# Exploring a minibinder for 2-hydroxy-6-ketonona-2,4-dienedioic acid hydrolase

The target is 2-hydroxy-6-ketonona-2,4-dienedioic acid hydrolase from Enterobacteriaceae.

Target sequence: MSYQPQTEAATSRFLNVEEAGKTLRIHFNDCGQGDETVVLLHGSGPGATGWANFSRNIDPLVEAGYRVILLDCPGWGKSDSIVNSGSRSDLNARILKSVVDQLDIAKIHLLGNSMGGHSSVRCTGNSGHYHLFFF

Starting minibinder: MRVDIMYISRSKEVSPIAEKILEILREVAGGRSFNDLTEEDLKRVVEKLKKIPNVSVRVMRRNGQLIIRIEYYDENGDEVLFIIIADDDN

Folding the sequences together gives this model.
Amino acid sequence: MSYQPQTEAATSRFLNVEEAGKTLRIHFNDCGQGDETVVLLHGSGPGATGWANFSRNIDPLVEAGYRVILLDCPGWGKSDSIVNSGSRSDLNARILKSVVDQLDIAKIHLLGNSMGGHSSVRCTGNSGHYHLFFF
Amino acid sequence: MRVDIMYISRSKEVSPIAEKILEILREVAGGRSFNDLTEEDLKRVVEKLKKIPNVSVRVMRRNGQLIIRIEYYDENGDEVLFIIIADDDN
Repeated sequence: MSYQPQTEAATSRFLNVEEAGKTLRIHFNDCGQGDETVVLLHGSGPGATGWANFSRNIDPLVEAGYRVILLDCPGWGKSDSIVNSGSRSDLNARILKSVVDQLDIAKIHLLGNSMGGHSSVRCTGNSGHYHLFFF
Repeated sequence: MRVDIMYISRSKEVSPIAEKILEILREVAGGRSFNDLTEEDLKRVVEKLKKIPNVSVRVMRRNGQLIIRIEYYDENGDEVLFIIIADDDN
């Protein structure tokens, strides 16, 4: 049976996330149905979204048996914005944690934007975590 | 070609086999960026990868991408997935 490519429209999802006393509508793309999940986090550039940054990476991972989640961080893509007086990275981590908890995902591999040379992305929490290297 | 590399492992450290794969890529690149590799260069990479013992190498084409999927078990017996994705630059 031939693999069928994932599409942006078919994988588009929303969840409500509570942050700083506000309810944020958070967008993500949820691709594939594997028992192990890879989460891809886009960079901060203009027009960045999970799909725009990582659409090339989706099908190889899904075909390998992974579920792939592309998060639009708050303030990007189709996700709500919030005024944030603290660290952007900490905000993004809290939002991601809420999303994966609501999806009942116990373990994730986390990948951020690539940087020159070797890069690693780590996620910690009550769930297990894995290392995903982007070279 | 535009080249991305993904490596998924349960280990905090890069496995010796993953280091060998990267060494093969660097050898074929000969000081060039991985994004300067041609399809012929990547065929040479695949030929060298197939000589690594106990490593599964699959080459696929999907959506205009050349995909080299490399799977093996690390020293702890955990499955590792190493994927090279290459698209035309143009």

All structures and binding outcomes here are computed predictions, and none has been measured.

## Ile5Thr and Asp87Tyr

What happens when the binder's first strand takes Ile5Thr and a loop takes Asp87Tyr? Computed binding goes down. Neither the starting design nor this mutant has a reliable placement on the target, so contacts cannot explain the drop. The starting design remains our template, the best design so far.

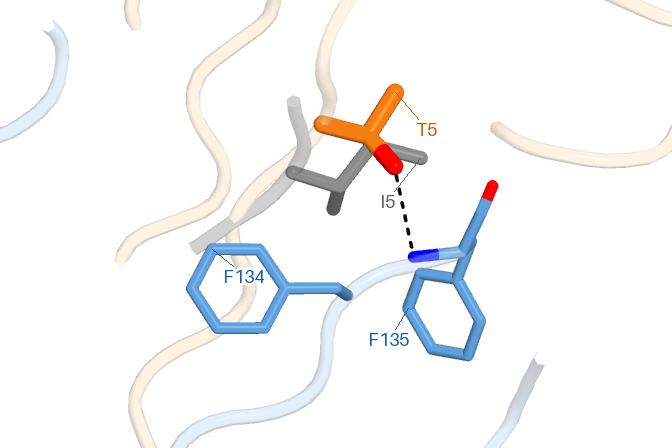
Ile5Thr near the target's Phe134 and Phe135, with the old side chain gray, the new one orange and target residues blue. The close-ups each come from a single predicted structure, whose polar contacts are dashed; the text follows the consensus of the predictions, so the two can differ.

## Leu22Phe and Arg69Pro

How does the binder take Leu22Phe in its first helix and Arg69Pro in its third strand? It is predicted to bind more weakly, and its position stays uncertain. Proline lacks the backbone NH that strands use to pair, which may contribute. The template stays.

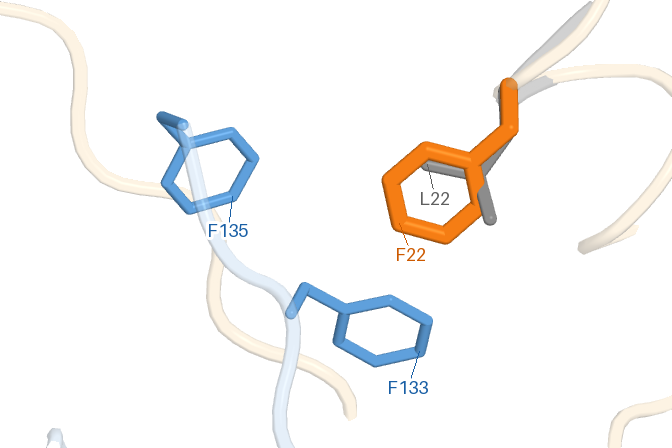
Leu22Phe near the target's Phe133 and Phe135, with the old binder laid onto the new pose.

## Lys12Pro and Val14Phe

Do two loop mutations, Lys12Pro and Val14Phe, make a difference? Computed binding is about the same. A stiffer backbone and a larger hydrophobic side chain still yield no dependable binding mode, and neither is kept.

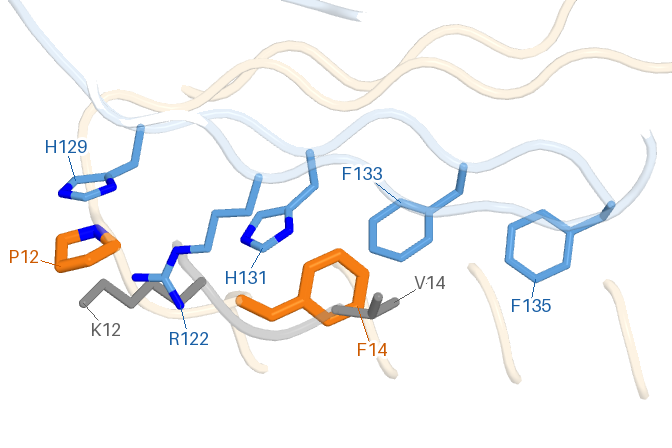
Lys12Pro and Val14Phe with the target's Arg122, His129, His131, Phe133 and Phe135.

## Tyr7Asp and Arg62Asp

What about acids in the first and second strands, through Tyr7Asp and Arg62Asp? The result is a predicted loss, so the template stands. Aspartate is generally a poor strand former, though there is no trustworthy interface in which to trace the cause.

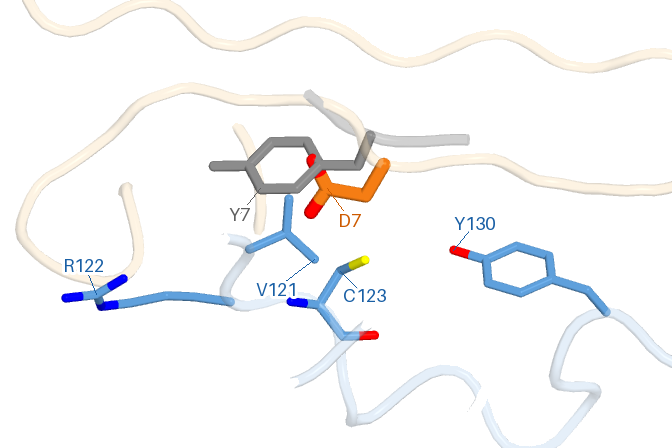
Tyr7Asp beside the target's Val121, Arg122, Cys123 and Tyr130, with the old binder overlaid on the new pose.

## Ile8Asn and Met60Ala

Where do Ile8Asn and Met60Ala, in those same strands, lead? The modelled interaction gets weaker. Both remove hydrophobic bulk, but the binder's placement is still too doubtful to say what that costs. Both are dropped.

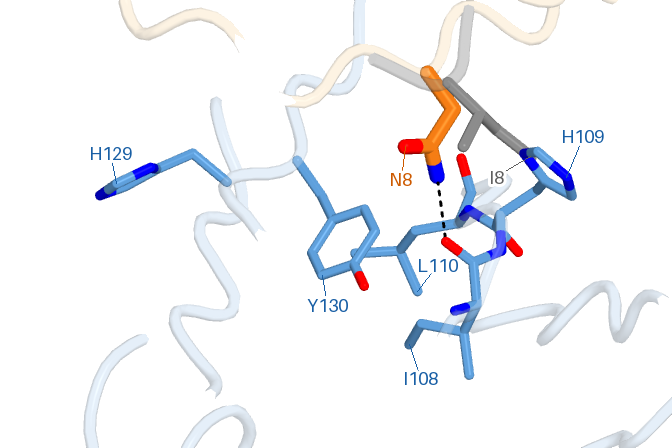
Ile8Asn near the target's Ile108, His109, Leu110, His129 and Tyr130, with the old binder laid onto the new pose.

## Glu79Arg

What does reversing a charge in the fourth strand, Glu79Arg, do? It brings a large predicted gain, and the binder now takes up a well-defined position. Arg79 hydrogen bonds to the backbone of the target's Ala64 and rests against its Tyr66.

Arginine can donate hydrogen bonds to a backbone carbonyl, which glutamate cannot, and this plausibly helps fix the binder in place. This mutant becomes the template.

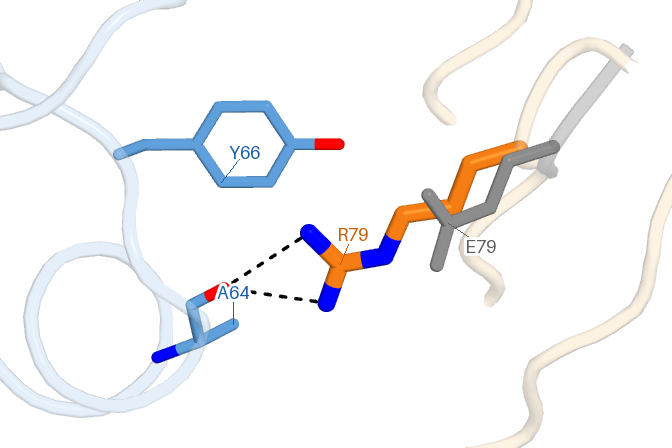
Glu79Arg with the target's Ala64 and Tyr66.

## Arg62Tyr and Asn63Tyr

How do Arg62Tyr in the second strand and Asn63Tyr in the adjoining loop fare? The pair is predicted to be damaging. Tyr62 keeps arginine's contacts with the target's Tyr3 and Asp59 but loses the salt bridge to Glu63. Tyr63 leans on the target's Pro5, which asparagine only grazed.

The binder's Arg10 also trades its salt bridge with the target's Glu36 for a hydrogen bond to Tyr130. The added packing apparently fails to repay the lost charge pairing, and the template is unchanged.

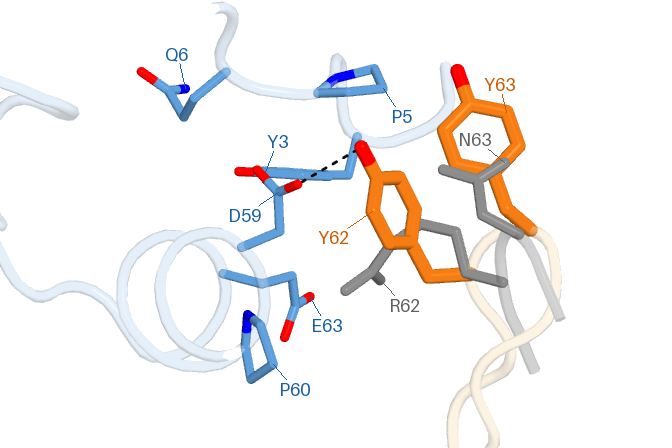
Arg62Tyr and Asn63Tyr with the target's Tyr3, Pro5, Gln6, Asp59, Pro60 and Glu63.

## Ile8Tyr and Leu22Thr

What follows from Ile8Tyr in the first strand and Leu22Thr in the helix? Computed binding falls sharply, and the binder no longer has a reliable position. In the template, Ile8 nestles among the target's Tyr66, His109 and Leu132, while Leu22 touches Phe135.

Tyrosine may be too bulky for the first site, or threonine too small and polar for the second. Neither is carried forward.

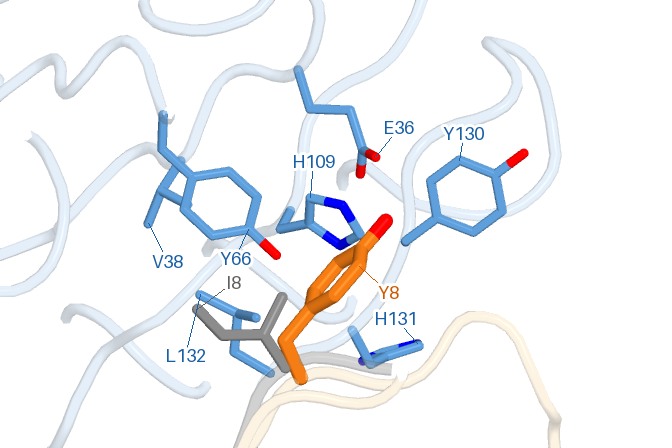
Ile8Tyr, laid onto the earlier design's pose, among the target's Glu36, Val38, Tyr66, His109, Tyr130, His131 and Leu132.

## Gln65Glu and Leu81Val

What comes of Gln65Glu in the third strand and Leu81Val in the fourth? The mutant is predicted to bind much more tightly. Gln65 hydrogen bonded to the backbone of the target's Arg56, whereas Glu65 lies against that arginine and forms a salt bridge with it. The smaller Val81 retains leucine's contact with the target's Tyr66.

The binder shifts, bringing its Ile8 and Ile83 against the target's Leu61, although its Asp4 loses a salt bridge to Arg56. Charge pairing and closer hydrophobic packing could both contribute, and the two mutations enter the template together.

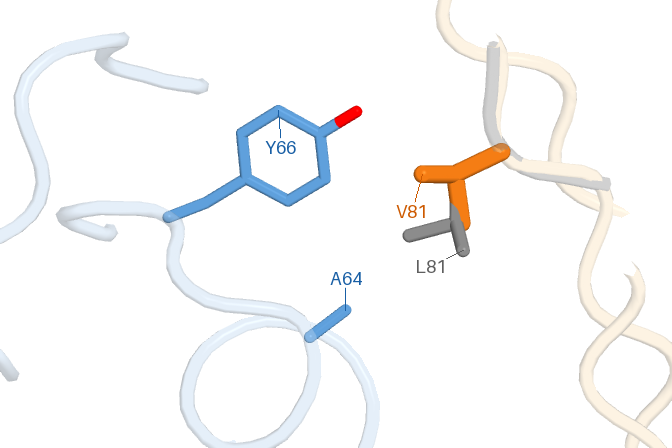
Leu81Val beside the target's Ala64 and Tyr66, with the old binder overlaid on the new pose.

## Ile5Glu and Met6Ile

How does the first strand respond to Ile5Glu and Met6Ile? There is a large predicted loss. Ile5 had no lasting target contact, and Glu5 now meets the target's Phe135. Met6 reached the target's Asn57, Leu61 and Leu111, but as the binder shifts, Ile6 keeps Asn57 and swaps the leucines for Phe135.

The shorter, branched side chain may lack methionine's reach, and an acid is an awkward partner for a phenyl ring. The template stays.

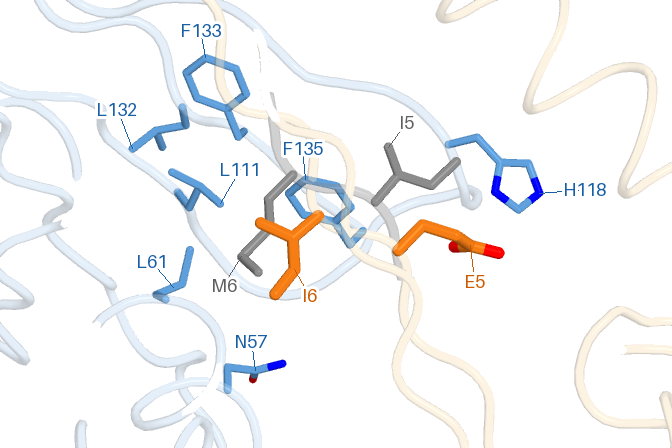
Met6Ile and Ile5Glu with the target's Asn57, Leu61, Leu111, His118, Leu132, Phe133 and Phe135.

## Met1Gly and Met60Tyr

What is the effect of Met1Gly at the binder's N-terminus and Met60Tyr in its second strand? The modelled interaction gets stronger. Met1 made no consistent contact, while the backbone of Gly1 hydrogen bonds to the target's Arg56. Met60 only brushed the target's Glu63, but Tyr60 offers it both a ring to lie against and a hydrogen bond.

The binder moves again. Its Asp4 regains the Arg56 salt bridge and meets the target's Phe134, its Ile5 reaches Phe135, and its Arg2 no longer sits near the like-charged Arg56. The credit cannot be divided, and both mutations join the template.

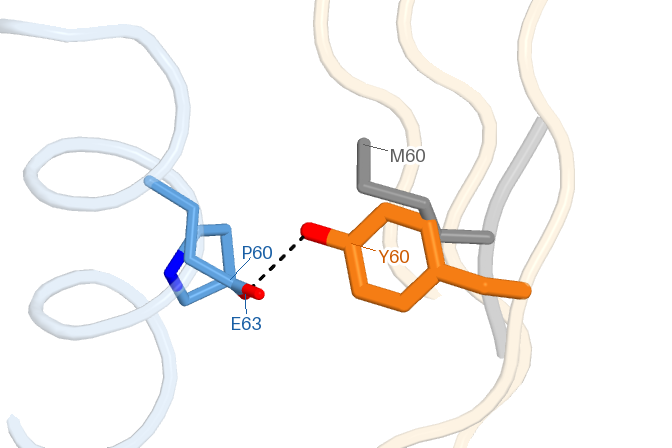
Met60Tyr with the target's Pro60 and Glu63.

## Arg69Leu

What does Arg69Leu do in the third strand? It is predicted to weaken binding. Arg69 hydrogen bonds to the backbone of the target's Glu63 and lies against Ala64. Leucine cannot make that bond and scarcely reaches Ala64, suggesting that this site favors a long hydrogen bond donor.

Elsewhere, the binder's Ile8 loses the target's Leu61, and its Arg10 gives up Glu36 and sits near the positive Lys107. The template keeps Arg69.

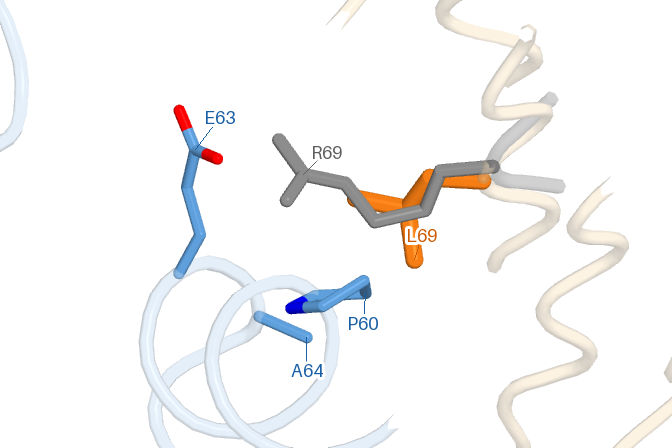
Arg69Leu with the target's Pro60, Glu63 and Ala64.

## Ile8Leu and Ile83Phe

How do the hydrophobic strand swaps Ile8Leu and Ile83Phe turn out? They are predicted to be very damaging. Leu8 keeps the target's Tyr66 but exchanges Leu61, His109 and Leu132 for Leu111 and Tyr130. Phe83 touches the target's Pro60 and Leu61, as isoleucine did.

The binder's Ser9 gains a backbone hydrogen bond with the target's His131, but its Lys12 approaches the like-charged Arg122, its Asp4 loses Asn57 and Phe134, and its Arg10 loses Glu36. Shape seems to matter as well as hydrophobicity, though either swap could be responsible. Both isoleucines stay.

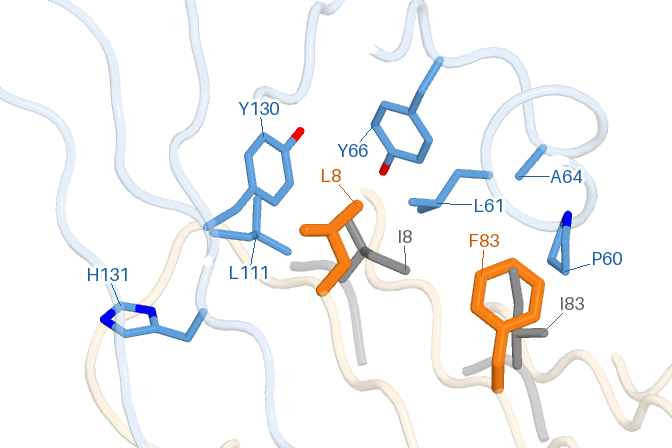
Ile8Leu and Ile83Phe with the target's Pro60, Leu61, Ala64, Tyr66, Leu111, Tyr130 and His131.

## Tyr7Gln and Leu22Ile

What about Tyr7Gln in the first strand and Leu22Ile in the helix? The pair is predicted to be tolerated, with little change. Tyr7 lies against the target's Phe133 and pairs with its backbone, whereas Gln7 hardly meets it. Ile22 lets go of the target's Phe135.

The binder's Ile8 gains the target's Val38, while its Asp4 loses Phe134 and its Arg10 loses Tyr130. These contacts do not explain the steady outcome, but Tyr7 and Leu22 appear replaceable. The template remains as it is.

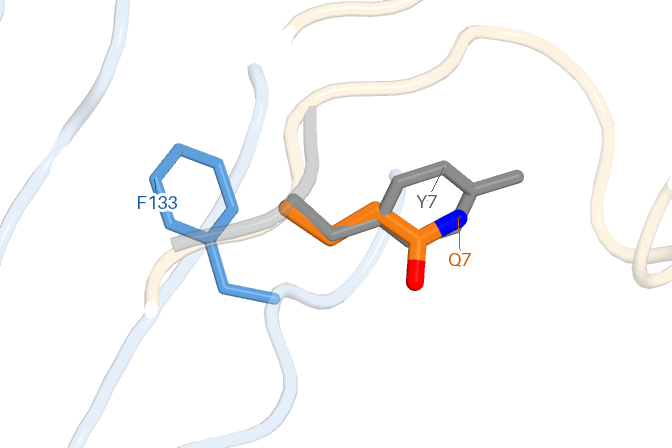
Tyr7Gln with the target's Phe133.

## Tyr7Met and Ile8Phe

What happens with the neighboring mutations Tyr7Met and Ile8Phe? Computed binding drops steeply. Met7 loses all steady contact with the target's Phe133. Phe8 holds the target's Leu61 and Tyr66 but trades His109 and Leu132 for Val38 and Leu111.

The binder's Arg79 gains a salt bridge to the target's Glu36, yet its Asp4, Met6 and Phe34 lose Asn57, Leu61 and Phe135 respectively. Since glutamine was tolerated at position 7 in another pair, Phe8 is the likelier cause. Neither mutation is kept.

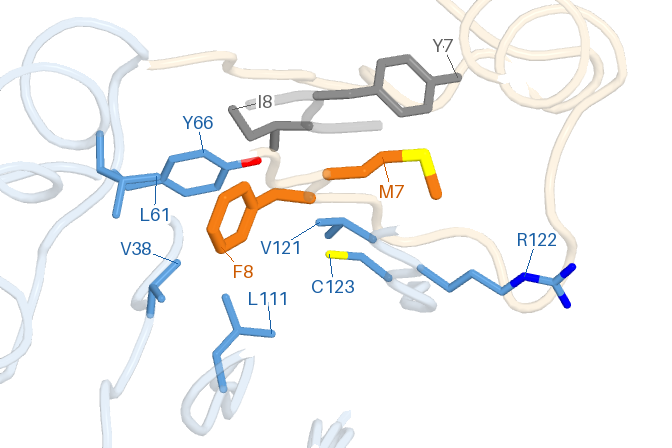
Ile8Phe and Tyr7Met with the target's Val38, Leu61, Tyr66, Leu111, Val121, Arg122 and Cys123.

## Ile8Tyr and Arg79Gln

How does Ile8Tyr fare alongside Arg79Gln in the fourth strand? The modelled interaction gets far weaker, and the binder's placement becomes uncertain. The mutant replaces both the isoleucine seated in the target's hydrophobic patch and the arginine bonded to the backbone of its Ala64.

Both mutants carrying Tyr8 lose a defined position, which points to the bulky ring, although losing Arg79 could also matter. The template stands.

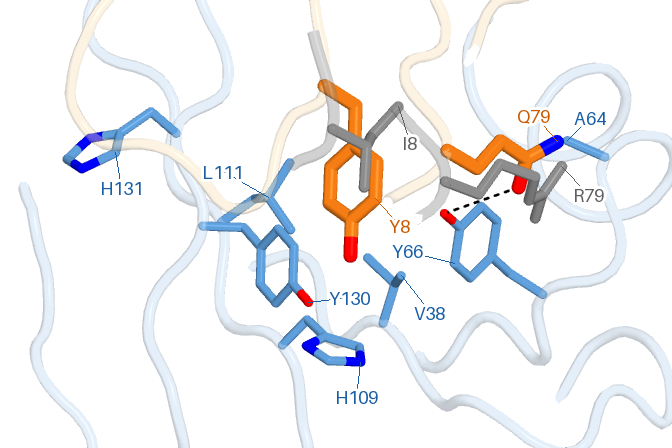
Ile8Tyr and Arg79Gln with the target's Val38, Ala64, Tyr66, His109, Leu111, Tyr130 and His131.

## Arg10Val and Ala86Glu

What results from Arg10Val in a loop and Ala86Glu in the fourth strand? The mutant is predicted to bind much more weakly. Arg10 forms a salt bridge with the target's Glu36 and rests on Tyr130, while the short, neutral Val10 only skims His109. Ala86 grazed the target's Arg56, and Glu86 makes no lasting contact despite its complementary charge.

The binder's Gly1 also loses Arg56, its Arg2 comes near that like charge, and its Ile8 leaves the target's Leu61. Losing Arg10 is a plausible cause, though not an isolated one. Both mutations are discarded.

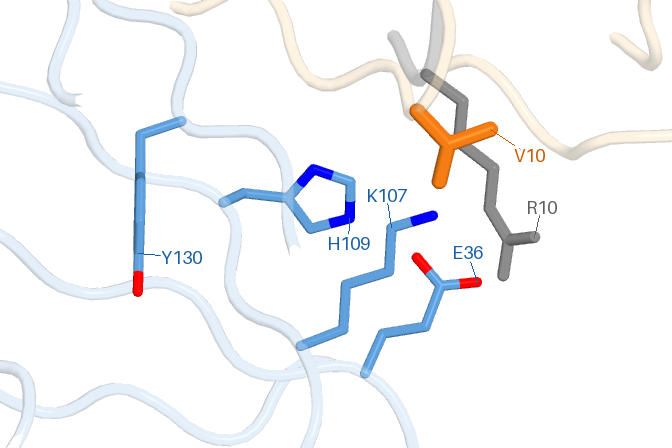
Arg10Val with the target's Glu36, Lys107, His109 and Tyr130.

## What this target wants from a binder

The best design carries Met1Gly, Met60Tyr, Gln65Glu, Glu79Arg and Leu81Val. It has a confidently modelled interface and is predicted to bind far more tightly than the starting design.

Final minibinder: GRVDIMYISRSKEVSPIAEKILEILREVAGGRSFNDLTEEDLKRVVEKLKKIPNVSVRVYRRNGELIIRIEYYDENGDRVVFIIIADDDN

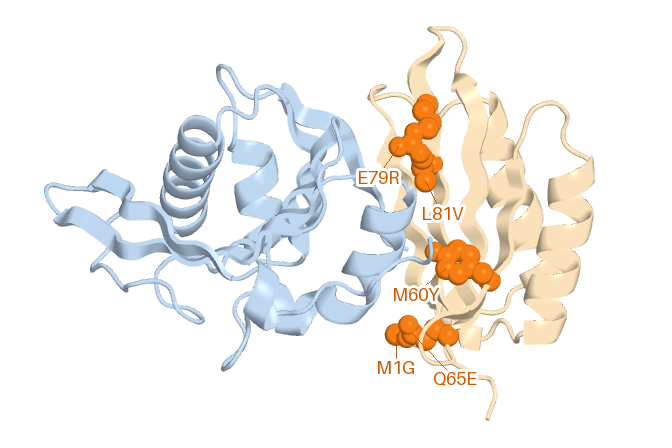
The final complex, with the target pale blue, the binder pale orange and side chains that differ from the start as orange spheres.

The predictions favor a closely fitted hydrophobic center. The binder's Ile8 sits among the target's Leu61, Tyr66, His109 and Leu132, supported by flexible Met6 and by the aliphatic Ile67, Val81, Ile83 and Ile85. Every mutant replacing Ile8 shows a predicted loss, although each also carries another mutation.

Around that center, they favor long hydrogen bond donors. The binder's Arg79 and Arg69 reach the backbone of the target's Ala64 and Glu63, and these have the clearest support because each position was changed alone. Matching charges also appear useful: the binder's Arg10 pairs with the target's Glu36, its Arg62 and hydrogen bonding Tyr60 meet Glu63, and its acidic Asp4, Glu65 and Asp87 surround Arg56.

Binder positions 7 and 22 seem more forgiving. The predictions argue against aromatic rings at position 8, replacing the interface arginines with neutral residues, and bringing positive charges close to the target's Arg56, Lys107 or Arg122.